Designing a nanobody against a Methanocella peroxiredoxin

The target is peroxiredoxin from Methanocella sp. CWC-04: MEGYRANIGYRAPDFKLKNENGSQVSFHDWREDMQAVLVFIKAVDDRHTRELLIYLKDDAERIESREGRIIAVSYGNVRFNKRLVKELDLPFHILSDEGCDVIKTYGIFNEYDKLVGPAIFVINKGGIIRYIYTASNPEDVPEDTDILAALQGIVSPIMTEHV

The starting nanobody, numbered sequentially along its chain, is: QVQLQESGGGLVQAGGSLRLSCAASGSIDSSFALGWYRQAPGKQRELVAVIYNGRTNYADSVKGRFTISRDNAKNTVYLQMDSLRPEDTAVYYCNALDLGGDGENYWGQGTQVTVSS

A model of the two together, with the target as the first chain:
Amino acid sequence: MEGYRANIGYRAPDFKLKNENGSQVSFHDWREDMQAVLVFIKAVDDRHTRELLIYLKDDAERIESREGRIIAVSYGNVRFNKRLVKELDLPFHILSDEGCDVIKTYGIFNEYDKLVGPAIFVINKGGIIRYIYTASNPEDVPEDTDILAALQGIVSPIMTEHV
Amino acid sequence: QVQLQESGGGLVQAGGSLRLSCAASGSIDSSFALGWYRQAPGKQRELVAVIYNGRTNYADSVKGRFTISRDNAKNTVYLQMDSLRPEDTAVYYCNALDLGGDGENYWGQGTQVTVSS
């Protein structure tokens, strides 16, 4: 049975997780009145995961210009996440969801792999999910412009499907 | 640095059709979302339709009646408006949004659409 489901048009489920420094982060409190780019990543240190994180780092200013903040969630432990943040000099936190409770709540948990692939949720200032991306393989990434368009309020459920 | 020129507005009877055109010039590329907004008297400007990367988004009030399209060779965006209603009466503005930059919006001067009952 699936747990609580996060879906477009609904308020993003709140959660509390430890960041890479061991400090507790409450998602909506951390977000305040900002938008969020919430990224779920696998707990692996491989080329694809590093490239995704660097890609988000490179977009961080464009996301901030749209009043957005980036935060990542992994099923890795705090120390694993700290290494990635430090080595890649990330301007955002990676939160530790070792029990996969948040991954399950967001409806992206897989019993065999824990996380099927990277997933990205764009949450507006009201805390409403406006965009969901879920990779079907490691090479699948969203277009830059899809995330940025979602932050600017021009993406809808119909627009996130191919036409 | 981006200039937008609308055309095709006018007076039309309810149930009729109009086709709006917007020619874009200047430093515009595929990272731009092109679209149409409208503003009726005393109301806020609202999104009507937008196109980027071959994808489209429509306001619920115009779905099935309006169609946005883009001619990349001419850097022109069109809004085909069918089954027009008096509540579609507004100034229609062409918009260009630079998704690759800081999110700058560029606007045309607007074209009046009036739908008589």

Every structure here, and every gain, loss or lack of change, is a computational estimate rather than a measurement.

The first design is S31H+N57H. In the starting nanobody, our initial baseline, S31 in CDR1 has no steady target contact, while N57 in CDR2 hydrogen bonds to the target's I154 backbone and S156, also resting against the latter. The result is a much poorer predicted binder, with no reliable placement on the target. A rigid histidine ring may fit badly at 57, but either replacement could be responsible, and neither is kept.

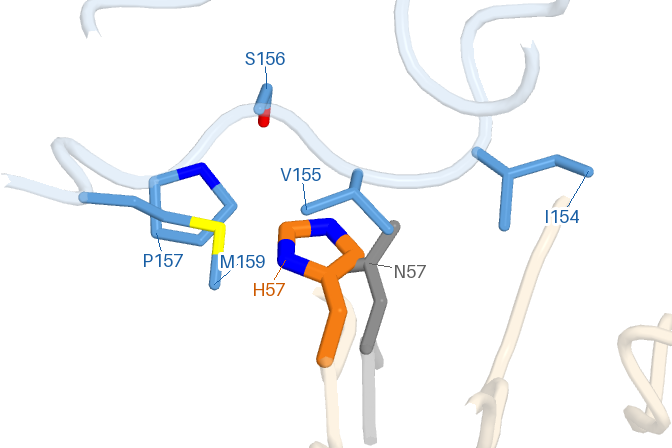
N57H is shown near target I154, S156 and P157, with the old side chain gray, the new one orange and target residues blue. Here and below, any dashes link polar atoms that lie close in one sampled model; only those that persist from model to model count as bonds in the text.

S31K changes only that non-contacting CDR1 serine. It is computed to be favorable and becomes the baseline. K31 forms a salt bridge with target D144, although binder N53 loses its hydrogen bond to target T145. Lysine's long, positively charged side chain probably reaches an acidic group that serine cannot.

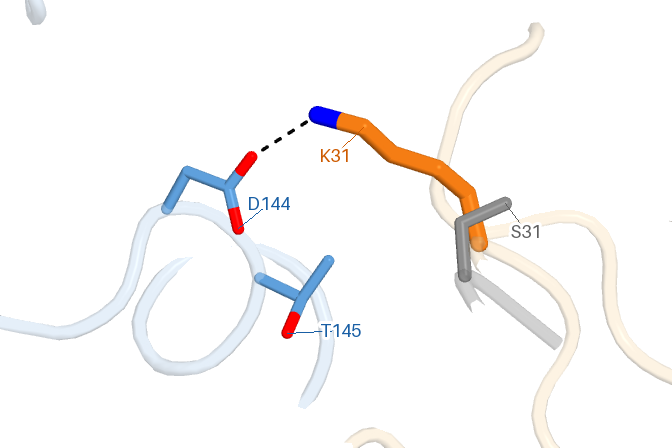
S31K is shown with target D144 and T145.

G100L replaces a CDR3 glycine whose backbone hydrogen bonds to target R62. This design is a better predicted binder, so L100 is carried forward. Leucine keeps the backbone bond and lies against target D144 and T145, likely covering surface that glycine leaves bare. Nearby, binder Y52 gains contact with target I154, while binder L97 and L99 lose contact with target I154 and L148, respectively.

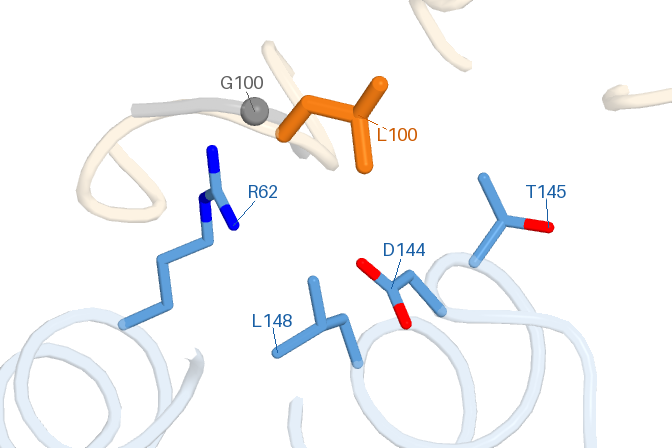
G100L is shown with target R62, D144, T145 and L148.

L97F alters a CDR3 leucine that rests against target Q152. The replacement is computed to be strongly unfavorable and is dropped. No dependable binding arrangement emerges, perhaps because the aromatic ring needs more room than this position offers.

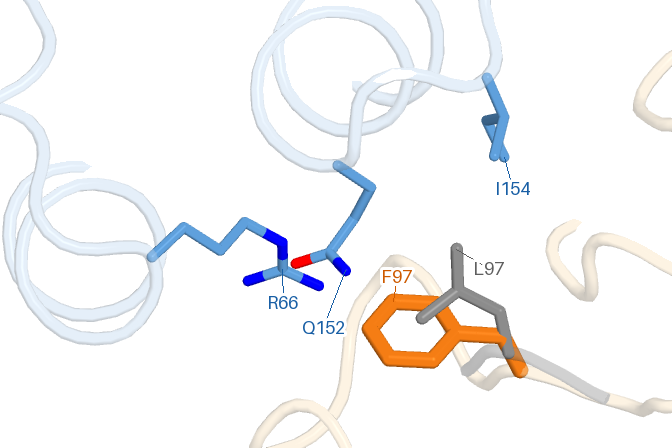
L97F is shown with target R66, Q152 and I154.

L97V+L100G shortens the leucine against target Q152 and removes the one lying on target D144 and T145. The pair makes a poorer predicted binder, and the baseline stands. V97 only grazes Q152, and G100 retains just its backbone bond to target R62, though binder G103 gains a backbone hydrogen bond to Q152. Since leucine alone improved on glycine at 100, its removal is a likely cost here, leaving valine's own effect unclear.

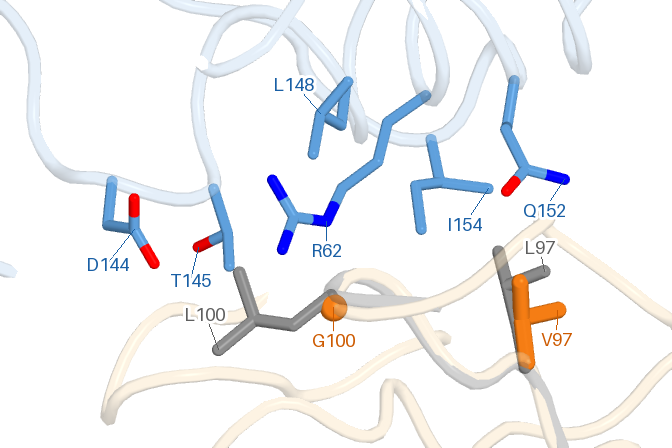
L97V+L100G is shown with target R62, D144, T145 and Q152.

Y58R exchanges a CDR2 tyrosine that just brushes target I158. The change is computed to be unfavorable and is not kept. R58 finds no steady partner on the target. So slight a lost contact explains little, though the tyrosine may help support the binder's own structure.

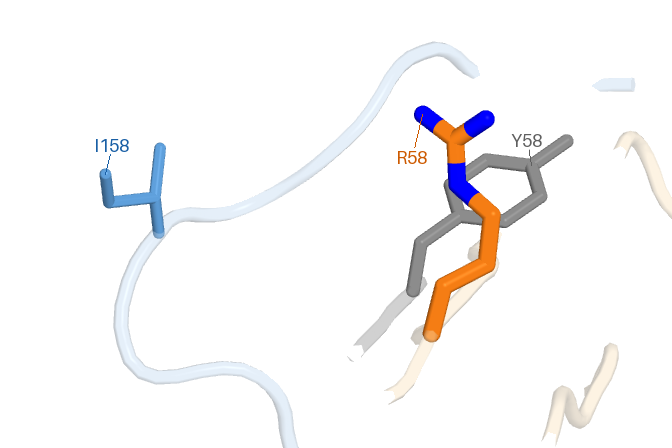
Y58R is shown with target I158.

D98G removes a CDR3 side chain from a residue that, in this baseline, has only glancing contact with target R66. A far poorer predicted binder results, with no trustworthy docking position, and D98 stays. The contacts do not account for so large a loss. Glycine may make the loop too flexible, or remove a useful negative charge near the target's arginines.

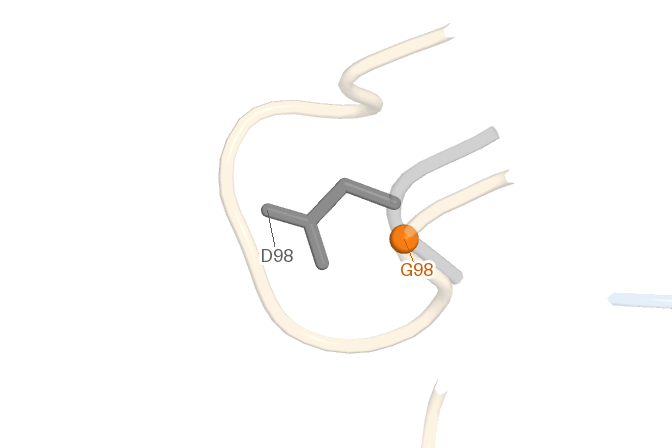
D98G is shown with no target residue close enough to draw.

R55K+L97V changes the CDR2 arginine that forms a salt bridge with target D146, along with the leucine against target Q152. Together they are computed to be favorable, and both enter the baseline. K55 preserves the bridge and V97 still sits against Q152. Binder N57 gains a hydrogen bond to target S156, and the binder's G103 backbone gains one to Q152. That G103 bond appears in both designs with V97, hinting that a smaller side chain lets the loop settle closer, but the credit cannot be divided between the replacements.

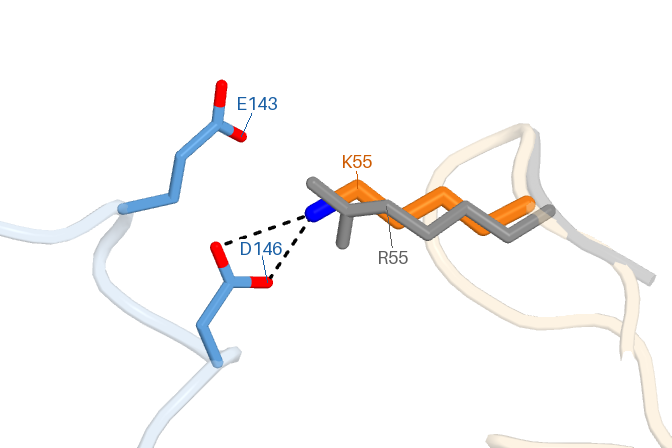
R55K is shown with target E143 and D146.

Y58H+L99Y replaces the tyrosine brushing target I158 and a CDR3 leucine that nestles against target T145 and A149 while its backbone hydrogen bonds to target R66. This design is a much poorer predicted binder and is set aside. It cannot be placed on the target with confidence. Tyrosine may be too large for the leucine's spot against the helix, although losing Y58 could also contribute.

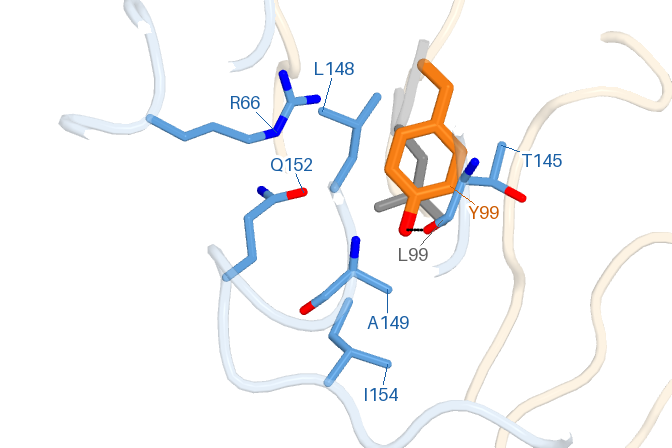
L99Y is shown with target R66, T145, L148 and A149.

N105Q lengthens a CDR3 side chain that lightly touches target Q152. The replacement is computed to be neutral, so N105 remains. Glutamine makes the same marginal contact, suggesting that extra reach gives the amide nothing useful to do.

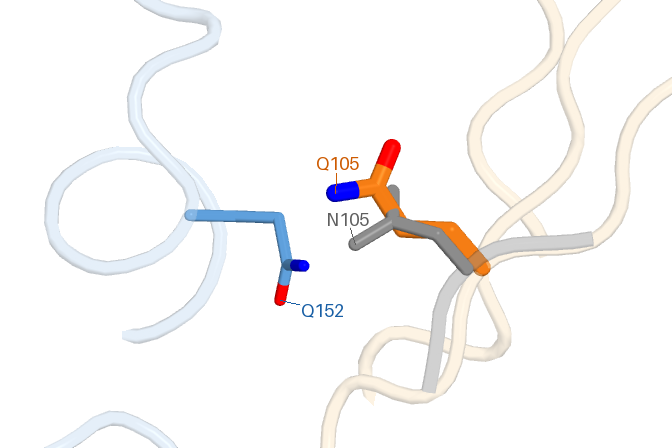
N105Q is shown with target Q152.

In N57L+D102N, the outgoing asparagine hydrogen bonds to the target's I154 backbone and S156 and lies against S156 and I158, while the outgoing CDR3 aspartate skims target S65 and R66. The combination is a better predicted binder and becomes the baseline. L57 gives up the hydrogen bonds and settles along target I154, V155 and S156, whereas N102 remains peripheral. Binder Y52 also gains contact with target T145 and a hydrogen bond to target D146. Covering the hydrophobic I154 and V155 plausibly outweighs the lost polar bonds, though this design alone cannot separate the two replacements.

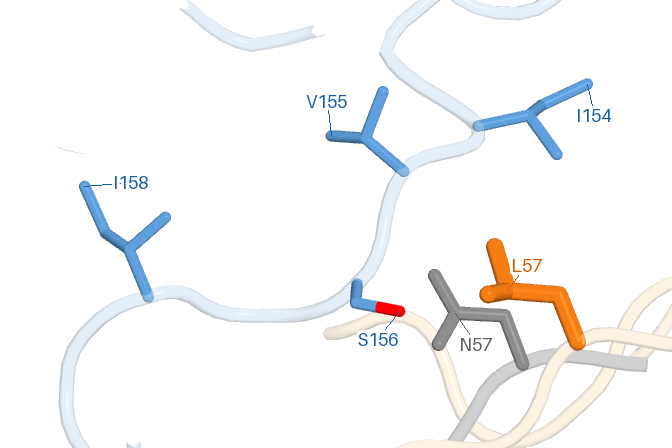
N57L is shown with target I154, V155, S156 and I158.

V50I+Y52S changes two CDR2 residues: V50 touches target I154, and Y52 spans target T145, A149 and I154 while hydrogen bonding to target D146. The pair is computed to be highly unfavorable and is discarded. I50 still meets I154, but S52 merely grazes T145. Binder L47 and L57 lose contact with I154, and binder D98 loses its backbone bond to target R66. Contact between binder V97 and I154, and a regained salt bridge from binder K31 to target D144, do not compensate. Losing the broad tyrosine ring is the likelier cause, although V50I is not tested alone.

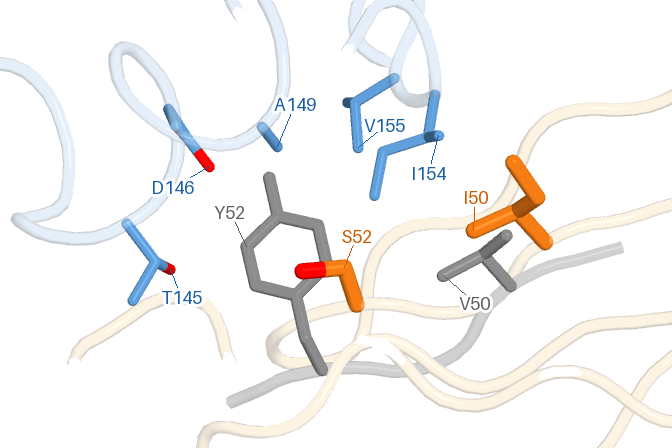
V50I+Y52S is shown with target T145, D146, A149 and I154.

L100F+G101E acts on neighbors in CDR3. L100 rests on target T145 and bonds through its backbone to target R62, and the G101 backbone bonds to target R66. The design is a poorer predicted binder, so the baseline holds. F100 keeps the R62 bond but now leans on R62 and target D144. E101 loses the R66 bond and forms no salt bridge, and binder L99 loses contact with T145. The ring may shift the loop, or position 101 may need glycine's backbone freedom.

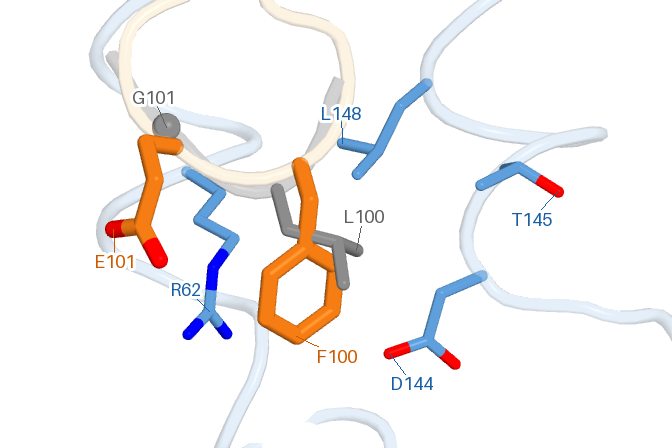
L100F+G101E is shown with target R62, D144, T145 and L148.

K55R+L99F replaces the lysine paired with target D146 and the leucine that contacts target T145, A149 and R66. It is computed to be strongly unfavorable, yields no convincing bound arrangement, and is not adopted. Arginine at 55 formed the salt bridge in earlier baselines, so suspicion falls on F99. Both designs with an aromatic residue at 99 fare badly, suggesting limited room, although each includes another replacement.

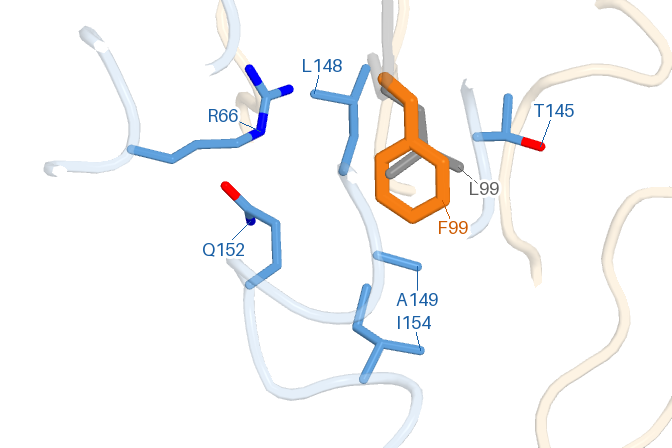
L99F is shown with target R66, T145, L148 and A149.

A59S adds a hydroxyl to a CDR2 alanine that sits against target P157. It is neither a better nor a poorer predicted binder, and A59 stays. Serine keeps the contact, so either small side chain seems to fit.

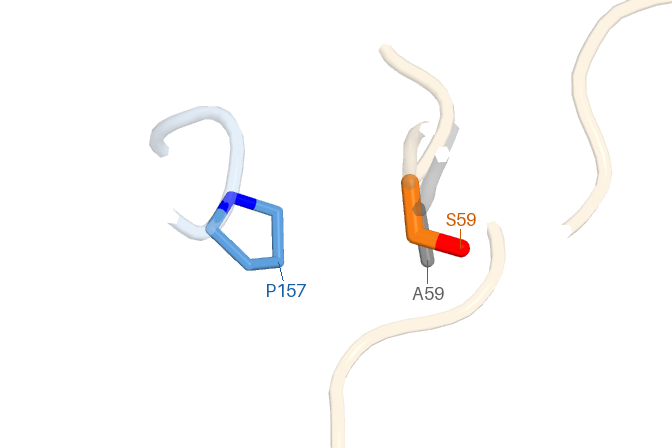
A59S is shown with target P157.

N102D restores aspartate where asparagine skims target S65 and R66. The effect is computed to be neutral, and N102 is retained. The contacts stay marginal, so charge here seems to matter little. This also points to N57L as the main source of the gain from N57L+D102N.

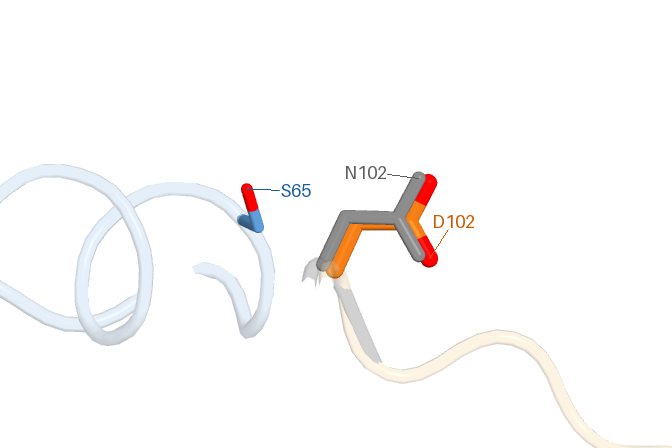
N102D is shown with target S65.

The best design carries S31K+R55K+N57L+L97V+G100L+D102N and is a far better predicted binder than the start, with a confidently modelled interface. Its sequence is: QVQLQESGGGLVQAGGSLRLSCAASGSIDSKFALGWYRQAPGKQRELVAVIYNGKTLYADSVKGRFTISRDNAKNTVYLQMDSLRPEDTAVYYCNAVDLLGNGENYWGQGTQVTVSS

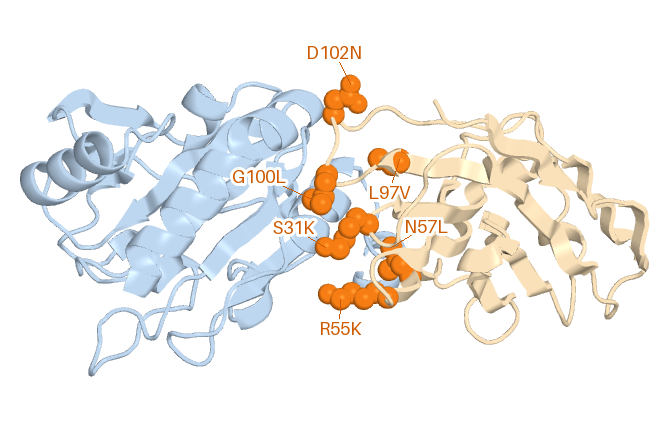
The final complex has the target in pale blue, the binder in pale orange and the side chains that differ from the start as orange spheres.

The predictions favor a binder that covers the target's I154 to P157 stretch with nonpolar side chains, here framework L47 and CDR2 V50, L57 and A59. They favor tyrosine at binder position 52, spanning target T145, A149 and I154, and polar partners for the acidic patch, with binder K55 pairing with target D146 and binder N53 hydrogen bonding to target E143 and T145. Lysine at binder position 31 is also favored, though its bridge to target D144 does not persist in the final model.

In CDR3, the predictions favor aliphatic side chains, V97, L99 and L100, against target Q152, A149 and T145. They also favor keeping D98 and G101 in a loop whose backbone hydrogen bonds to target R62, R66 and Q152. Binder positions 59, 102 and 105 tolerate the conservative replacements tried. The computed results argue against phenylalanine at 97, glycine at 98 or 100, and arginine at 58. Less firmly, because the evidence comes from paired replacements, they discourage aromatic rings at 99 or 100, histidine at 57, glutamate at 101 and shrinking Y52.